# Substitutions in a nanobody against a Streptomyces monooxygenase

The nanobody covered a largely helical surface on an antibiotic biosynthesis monooxygenase from an unclassified Streptomyces, and reached onto the neighbouring strands. This surface mixed arginines and acidic residues with aliphatic and aromatic side chains. All structures and binding outcomes described here were computed, and experiments might tell a different story.

Target sequence: MIIERATFRIRAGEDDAFQGSFREAVRVISDADGLRSVRLARGVEHPGTYLALLEWDSVDDHMRFRSSEYFETWAGLLRPHYAAAPDAEHYAVVVETHPSERHDA

Starting nanobody: QVQLQESGGGLVQTGGSLRLSCKASGRTSSIYFMAWSRQAPGKQREFVASILKSDGSAYYSGSVKGRFTVSRDNAKETVYLQMNDLKPEDSAVYYCAAAILSSGDYYNDDYDYWGRGTQVTVSS

Folding the sequences together gives this model.
Amino acid sequence: MIIERATFRIRAGEDDAFQGSFREAVRVISDADGLRSVRLARGVEHPGTYLALLEWDSVDDHMRFRSSEYFETWAGLLRPHYAAAPDAEHYAVVVETHPSERHDA
Amino acid sequence: QVQLQESGGGLVQTGGSLRLSCKASGRTSSIYFMAWSRQAPGKQREFVASILKSDGSAYYSGSVKGRFTVSRDNAKETVYLQMNDLKPEDSAVYYCAAAILSSGDYYNDDYDYWGRGTQVTVSS
């Protein structure tokens, strides 16, 4: 399992619009093969900064989405709100625990 | 750096076929996937096809699926686009592009490197 971490810097006054645009973007990506979850979080120390965490089965699955026609729709919904170019990196999960041991693994 | 050079464009009749080539040179080991895009006059550039370097998985736009095939020859650092059953609406400049796995993915640019393009013209 792979975590895609994306960091967004959003223009002052566009937070509500960006969050709305992100919800629309989730509808575009929700059927992508290998996508497990999407989470957007707002910075506590820096409220103009956002963190998106997407879980993928593999880097290849993310790059397949990135190479598809749907990526332009996804990215085009978000671009109007950027104060600076976003960045992204991939992380392999090497340790994971859950508070409940009843979940299927 | 990566340099991309397209070839194989030209004039073809409706229903005909062409095969485009894209040769990559430079730091090609950093390439994660390669893609074909096209741009017709007065229109935005649009995705055509892509192929992952790792396993050769391919993806196609809906407008070309079933007619176009992307393939690769890793030994030659070359990607191909076989275009069959060509239609006038396929007329465009076709660009080869490459993406690397980098921390600089801005969601603004789909690809990190672009070729110069090759013209495909489909006549009636």
């Amino acid at each position: 399992m792979i975590i895609e971490r994306a960091t967004f810097r959003i223009r002052a006054g566009e937070d509500d619009a960006f969050q709305g645009s992100f919800r629309e973007a989730v509808r575009v990506i929700s059927d992508a093969d290998g996508l497990r979850s999407v989470r957007l979080a707002r910075g506590v120390e820096h409220p103009g900064t956002y963190l998106a965490l997407l879980e993928w089965d593999s880097v290849d699955d993310h790059m397949r989405f990135r190479s598809s026609e749907y990526f332009e729709t996804w990215a085009g919904l978000l671009r109007p709100h950027y104060a600076a170019a976003p960045d992204a990196e991939h992380y392999a999960v090497v340790v994971e625990t859950h508070p409940s041991e009843r979940h299927d693994a | 750096q990566v340099q991309l050079q397209e070839s194989g464009g030209g004039l073809v009749q409706t229903g005909g076929s062409l095969r485009l080539s894209c040769k990559a040179s430079g730091r090609t080991s950093s390439i994660y996937f390669m893609a074909w895009s096209r741009q017709a006059p007065g229109k935005q550039r649009e995705f055509v096809a892509s192929i992952l370097k790792s396993d050769g998985s391919a993806y196609y736009s809906g407008s070309v699926k079933g007619r176009f095939t992307v393939s690769r020859d890793n030994a030659k650092e070359t990607v191909y686009l076989q275009m069959n059953d060509l239609k006038p609406e396929d007329s465009a400049v076709y660009y080869c592009a490459a993406a690397i796995l980098s921390s600089g993915d801005y969601y603004n640019d789909d690809y990190d490197y672009w070729g110069r393009g090759t013209q495909v013209t489909v006549s009636s």

Residues were numbered sequentially along each chain, without an antibody numbering scheme. At the start, the binder's CDR1 lay over target Val59, Met63, Arg66 and Ser67, and its CDR2 met target Asp60, Arg64, Ser67 and Ser68. CDR3 extended from the same helix to target Arg79 and strand residues such as Glu4 and His90. Each trial was made from, and compared with, the best design so far, called the working design.

## Trial 1: S103T

S103T, in CDR3, was predicted to be advantageous. The serine had rested against target Glu89, whereas threonine, with its extra methyl group, lay against Ala88. Nearby, binder Asp105 gained a hydrogen bond to target His62 but approached the like-charged Glu4. Binder Tyr106 also met Glu4, while binder Tyr107 lost its contacts with target Glu4, Ala6 and Phe8. The benefit may have come from this resettling of the loop, though no single contact explained it. S103T entered the working design.

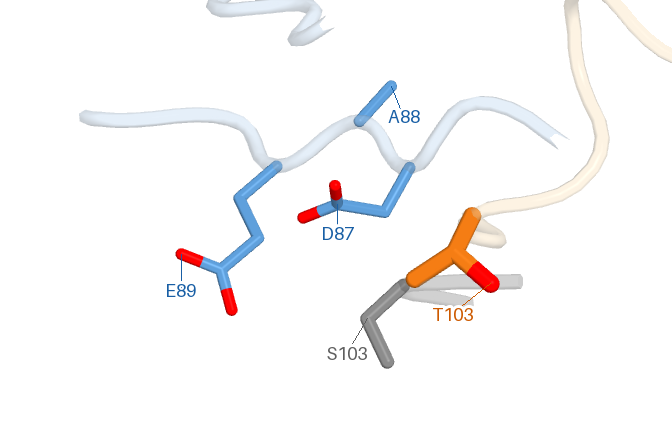
S103T near target Asp87, Ala88 and Glu89, with the old side chain in gray, the new one in orange and target residues in blue. These views use one predicted model apiece and draw its polar contacts as dashes; the discussion ignores those that don't recur across predictions.

## Trial 2: S50G + D105Q

Combining S50G in CDR2 with D105Q in CDR3 was predicted to be severely damaging. Binder Ser50 had hydrogen-bonded to the backbone of target Ser67, and binder Asp105 had formed a salt bridge with target Arg66 and hydrogen bonds with His62 and His90. The substitutions removed a hydroxyl and a charge, and either loss could have mattered. The variant could not be placed reliably on the target and was dropped.

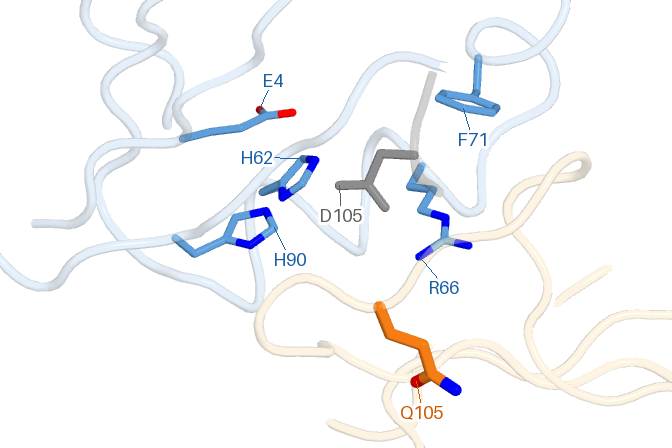
D105Q, with the variant laid onto the earlier design's pose, near target Glu4, His62, Arg66, Phe71 and His90.

## Trial 3: N108I

With N108I in CDR3, the nanobody was predicted to bind worse. The asparagine had only grazed target Arg79, while isoleucine made a backbone hydrogen bond to it and lay against target Tyr82, Ala85 and Pro86. Binder Tyr106 gained packing too, but binder Asp105 lost its bonds to target His62 and Arg66. The added nonpolar contact apparently did not repay the rearrangement, and Asn108 stayed.

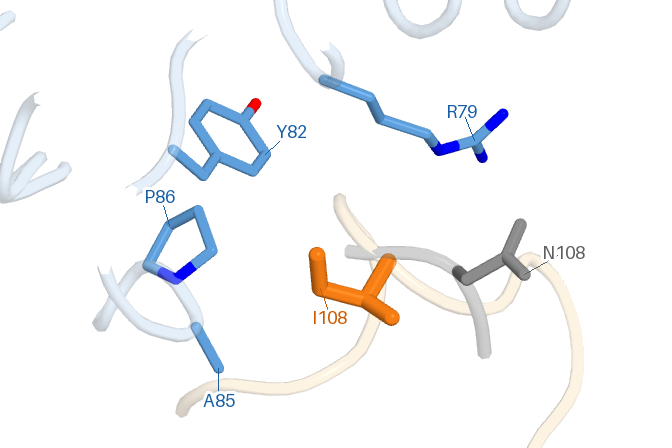
N108I beside target Arg79, Tyr82, Ala85 and Pro86.

## Trial 4: D110W

The CDR3 substitution D110W was predicted to be damaging. The aspartate had formed a salt bridge with target Arg79, although it sat near the like-charged Glu72. Tryptophan kept the backbone hydrogen bond to target Arg66 and leaned on Phe71 and Glu72, but gave up the salt bridge. Binder Asp105 also lost its bond to target His62, and binder Leu52 left target Met63. In this background the losses seemed to outweigh the new packing, and the working design was unchanged.

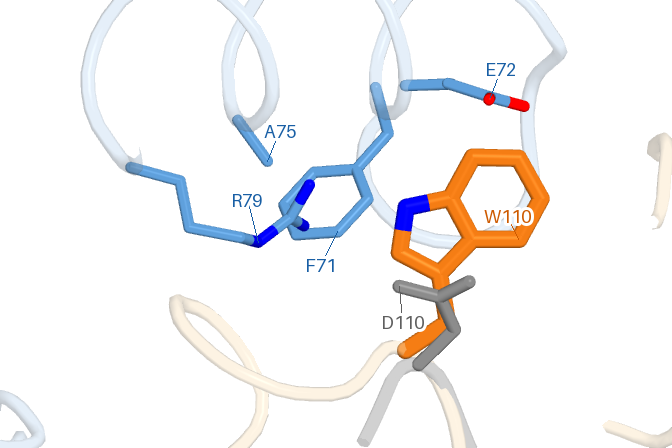
D110W with target Phe71, Glu72, Ala75 and Arg79.

## Trial 5: L52M

The variant carrying L52M in CDR2 was predicted to bind better. Leucine had touched target Met63 and Arg64, and methionine kept both contacts while adding Asp60. Its longer, unbranched side chain probably followed the helix surface more closely. The working design now carried S103T and L52M.

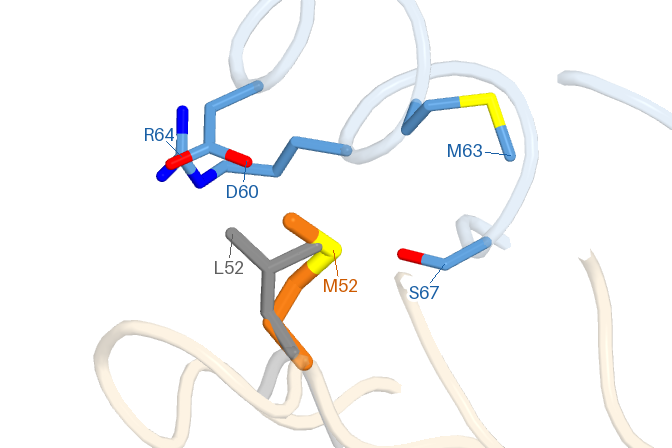
L52M alongside target Asp60, Met63, Arg64 and Ser67.

## Trial 6: F33W

F33W, in CDR1, was predicted to be highly damaging. Binder Phe33 had sat against target Met63, Arg66 and Ser67, and with tryptophan no dependable binding arrangement emerged. The larger ring may not have fitted, but there were no new contacts to confirm this. Phe33 was retained.

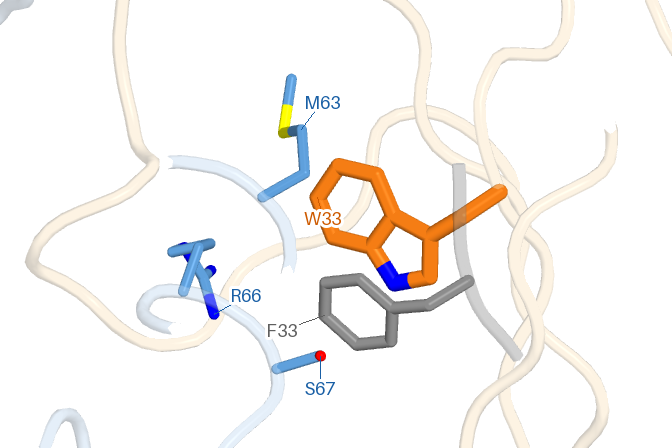
F33W near target Met63, Arg66 and Ser67.

## Trial 7: S102E

Introducing S102E into CDR3 gave a design predicted to bind worse. Serine had made only glancing contact with target Arg66, Ala88 and His90, and glutamate merely brushed Ala88, forming no salt bridge with the arginine. Such sparse contacts did not explain the result. The substitution was set aside.

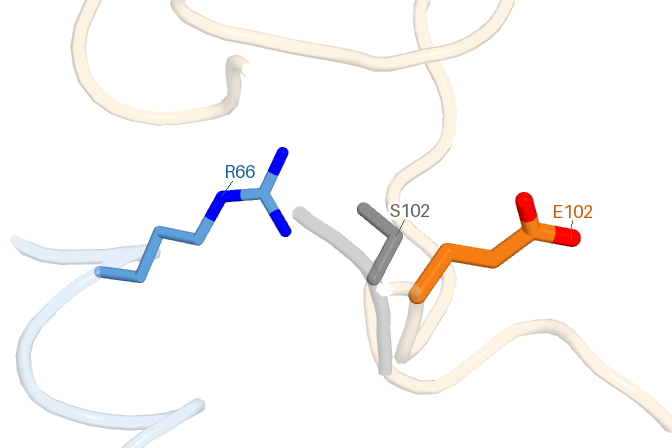
S102E and target Arg66.

## Trial 8: F33S

With F33S in CDR1, the nanobody was predicted to bind far worse. Serine removed the ring that had covered target Met63, Arg66 and Ser67, and the variant's position on the target was uncertain. Together with the tryptophan result, this suggested a need for a nonpolar side chain of about phenylalanine's size. The working design kept Phe33.

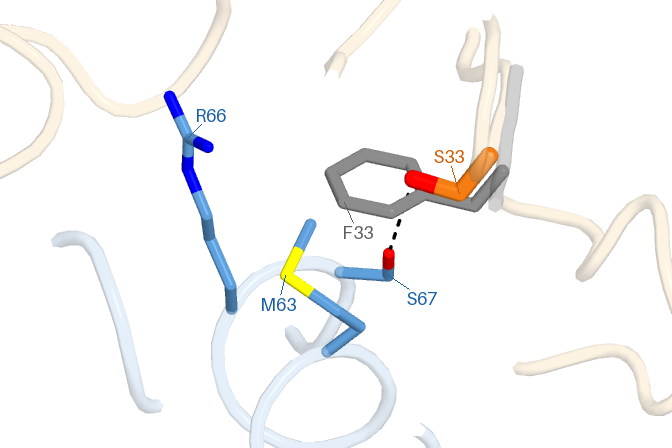
F33S beside target Met63, Arg66 and Ser67.

## Trial 9: T103S + D110W

The CDR3 pair T103S + D110W was predicted to be advantageous. Binder position 103, now serine again, only skimmed the target before and after. Binder Asp110 had by this stage kept just a faint contact with target Arg66, whereas tryptophan made a backbone hydrogen bond to it and spread over Phe71, Glu72 and Ala75. Binder Tyr106 gained a hydrogen bond and packing with target His90, and binder Tyr107 bonded to target Trp74.

Unlike in trial 4, the aspartate had no salt bridge to surrender, which may explain the different outcome. However, the two tryptophan variants differed at both positions 52 and 103, so neither substitution could take the credit alone. Both were carried forward, leaving the working design with Met52, Ser103 and Trp110.

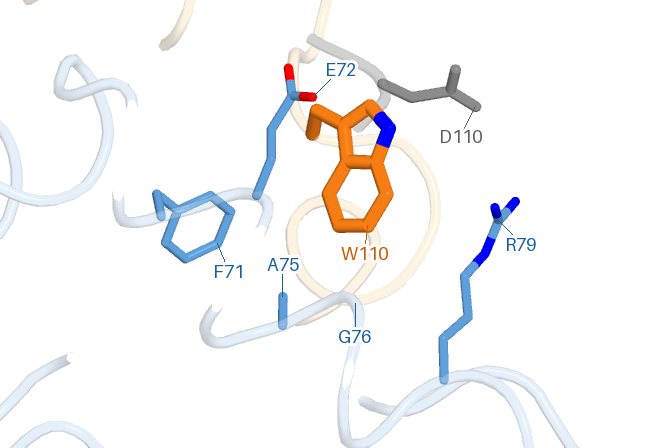
D110W among target Phe71, Glu72, Ala75, Gly76 and Arg79.

## Trial 10: Y111E

Y111E, in CDR3, was predicted to be very damaging. The tyrosine had only lightly touched target Arg66 and Glu72, and glutamate found no lasting partner. Yet binder Ile100 lost its backbone hydrogen bond to target Arg66, and binder Leu101 and Tyr107 came away from target Val59 and Phe8, respectively. Tyr111 may therefore have supported the shape of the loop, and it was kept.

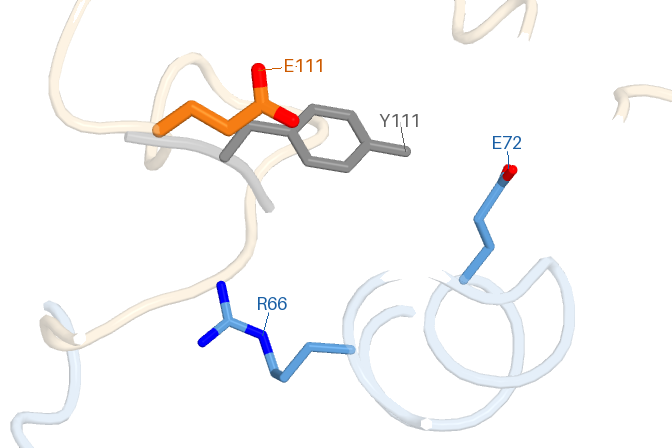
Y111E with target Arg66 and Glu72.

## Trial 11: Y32M

The CDR1 variant Y32M was predicted to bind worse. Tyrosine had spanned target Val59 and Met63, but methionine reached only Met63. A broad ring probably covered this nonpolar patch better than a narrow, flexible chain, and Tyr32 remained.

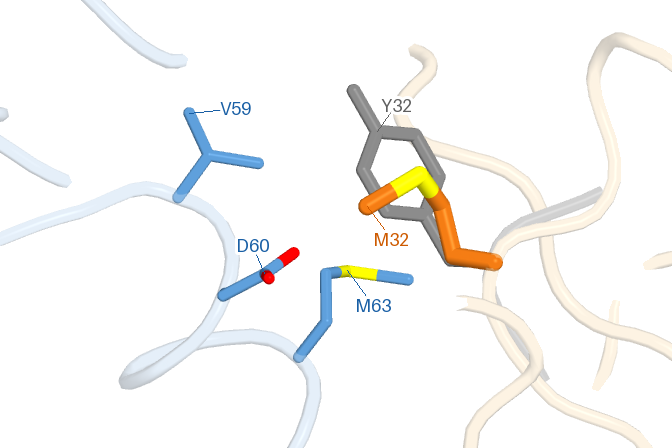
Y32M near target Val59, Asp60 and Met63.

## Trial 12: Y106E

Placing Y106E in CDR3 was predicted to be damaging. The tyrosine had hydrogen-bonded to target Glu4 and His90 while nestling among His62, Arg66, Phe71, Ala88 and His90. Glutamate bonded to both histidines and formed a salt bridge with Arg66, but it covered less surface and brought a negative charge close to Glu4. Binder Tyr107 and Asn108 also lost hydrogen bonds to target Trp74 and Arg79, respectively. The salt bridge seemed a poor exchange for the ring, and the substitution was discarded.

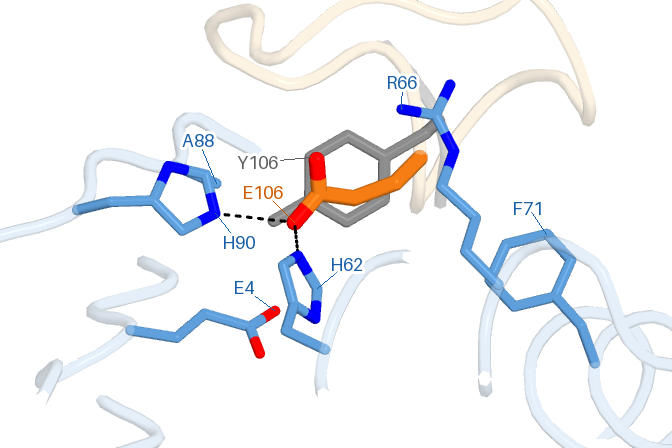
Y106E among target Glu4, His62, Arg66, Phe71, Ala88 and His90.

## Trial 13: A99T

A99T, near the start of CDR3, produced a design predicted to bind much worse. Alanine had scarcely reached target Met63 and Arg66. Threonine pressed against Arg66, but neighbouring binder Ile100 lost its backbone hydrogen bond to that arginine, and binder Tyr106 lost its packing with target Phe71 and its bond to His90. The branched side chain may have crowded the base of the loop. Ala99 stayed.

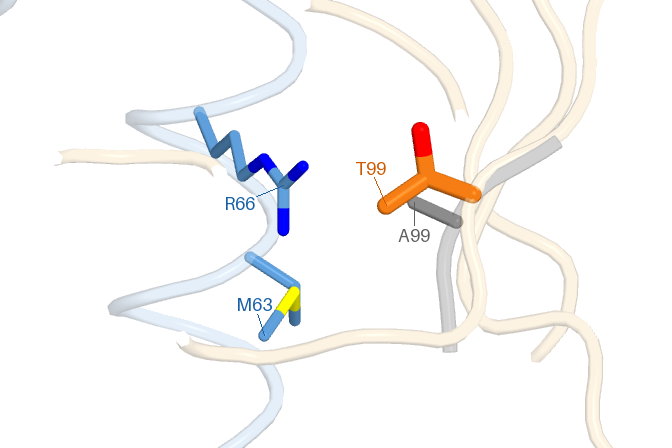
A99T beside target Met63 and Arg66.

## Trial 14: Y107F

Removing a CDR3 hydroxyl through Y107F was predicted to be damaging. The tyrosine had hydrogen-bonded to target Glu4 and Trp74, with its ring against residues including Ala6, Phe8 and Ala75. Phenylalanine instead lay against target Tyr82, Ala85 and Pro86, and binder Tyr106 lost packing with target His62 and Arg66 and its bond to His90. The hydroxyl probably helped hold the ring in place, so its loss also affected the adjacent residue. Tyr107 was retained.

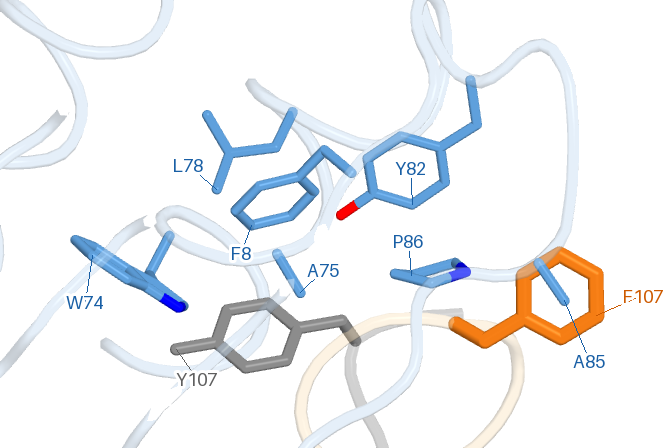
Y107F with target Phe8, Trp74, Ala75, Leu78, Tyr82, Ala85 and Pro86.

## Trial 15: L101T

With L101T in CDR3, the design was predicted to bind far worse. Leucine had bridged target Val59 and His90, and the shorter, more polar threonine packed against neither. It made a backbone hydrogen bond to target Arg66 while binder Ile100 lost its own, suggesting that the loop had slipped. Binder Tyr106 also parted from target His90. The variant was not carried forward.

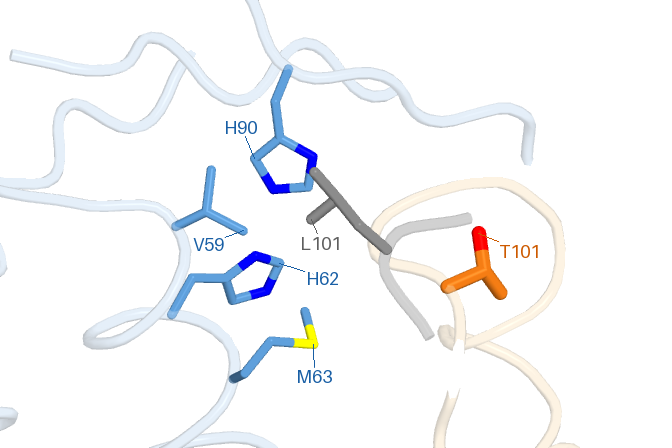
L101T near target Val59, His62, Met63 and His90.

## Trial 16: L101Y

L101Y, at the same CDR3 position, was predicted to be strongly damaging. Tyrosine kept leucine's contact with target His90 but not with Val59. Once more, binder Ile100 lost its bond to target Arg66 and binder Tyr106 lost its hold on His90. Since a smaller and a larger residue caused similar losses, leucine's shape and nonpolar character appeared to suit the site. Leu101 remained.

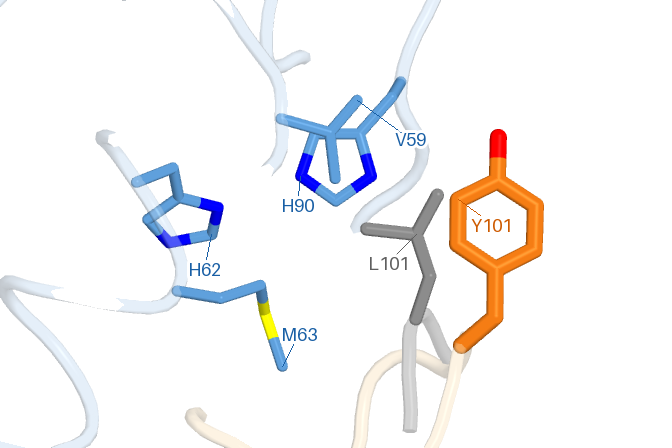
L101Y alongside target Val59, His62, Met63 and His90.

## Trial 17: F33V + G104E

The design with F33V in CDR1 and G104E in CDR3 was predicted to bind much worse. Valine kept contact with target Met63 and Ser67 but fell short of Arg66. The glycine had grazed target Pro86, Asp87 and Ala88, and glutamate made no consistent contact. Binder Ser50 and Met52 came away from target Ser67 and Met63, although binder Tyr59 gained a hydrogen bond to target Arg64 and binder Asp105 a salt bridge to Arg66. Earlier trials made the loss of Phe33 a plausible cause, but its effect could not be separated from that of G104E. Neither was kept.

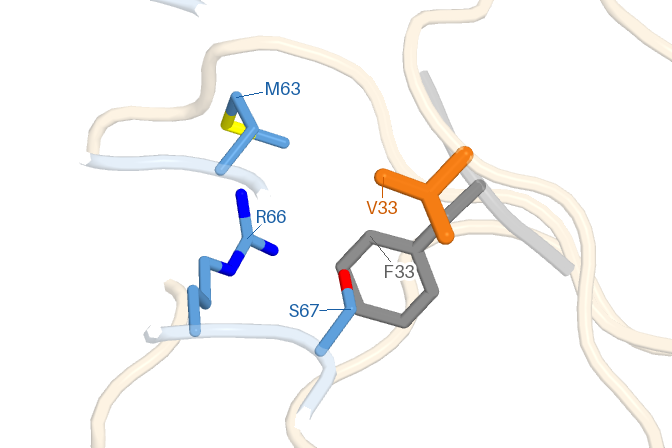
F33V with target Met63, Arg66 and Ser67.

## Trial 18: A99Q

The CDR3 substitution A99Q was predicted to be damaging. Like alanine, glutamine hardly touched target Met63 and Arg66. Binder Tyr107 gained a backbone hydrogen bond to target Arg79, but binder Ile100, Tyr106 and Tyr107 lost their bonds to target Arg66, His90 and Trp74, respectively. As with threonine, though at a smaller cost, extra bulk seemed to disturb the loop. The working design kept Ala99.

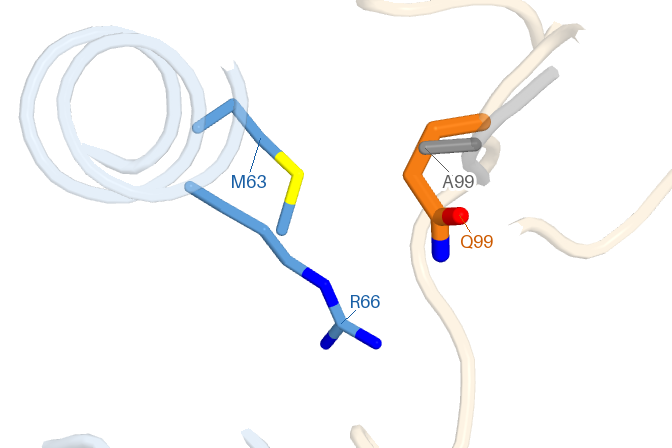
A99Q near target Met63 and Arg66.

## The final design: L52M + D110W

The best design overall came from trial 9. Because position 103 had returned to serine, it differed from the starting nanobody only by L52M + D110W. It was predicted to bind far better than the start, and its interface was modelled with confidence.

Final sequence: QVQLQESGGGLVQTGGSLRLSCKASGRTSSIYFMAWSRQAPGKQREFVASIMKSDGSAYYSGSVKGRFTVSRDNAKETVYLQMNDLKPEDSAVYYCAAAILSSGDYYNDWYDYWGRGTQVTVSS

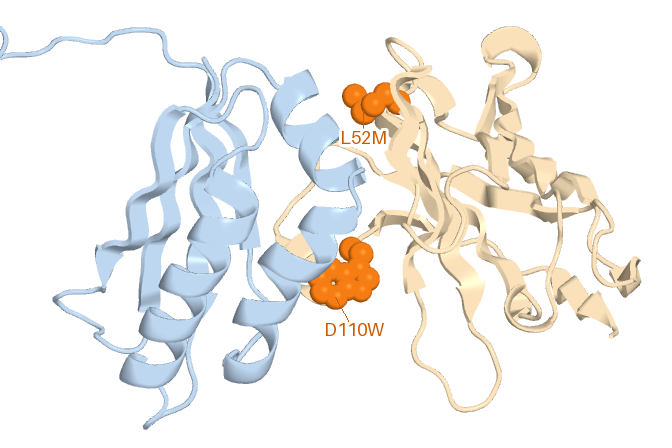
The whole final complex, with the target in pale blue, the binder in pale orange and the changed side chains, Met52 and Trp110, as orange spheres.

## What this target wanted from a binder

Along the target helix from Val59 to Ser67, the predictions favored closely fitted, largely nonpolar binder side chains: tyrosine at 32, phenylalanine at 33, methionine at 52 and leucine at 101. Binder Ser50, Ser54 and Asp55 added polar contacts around them. Target Arg66 was a hub, engaged by backbone hydrogen bonds from binder Ile100 and Trp110 and a salt bridge from binder Asp112. Loss of the Ile100 bond repeatedly accompanied weaker predicted binding.

Toward the target's strands, the predictions favored tyrosines at binder positions 106 and 107, combining ring packing with hydrogen bonds to target Glu4, His90 and Trp74. Tryptophan at binder position 110 covered target Phe71, Glu72 and Ala75, but was favored only in the variant that also had Met52 and Ser103.

The predictions also favored leaving the binder's small Ala99 and aromatic Tyr111 alone, despite their slight contact with the target. They argued against resizing binder Phe33 or Leu101, placing glutamate at binder positions 102, 106 or 111, and adding local packing at the expense of the polar bonds that appeared to hold CDR3 in place.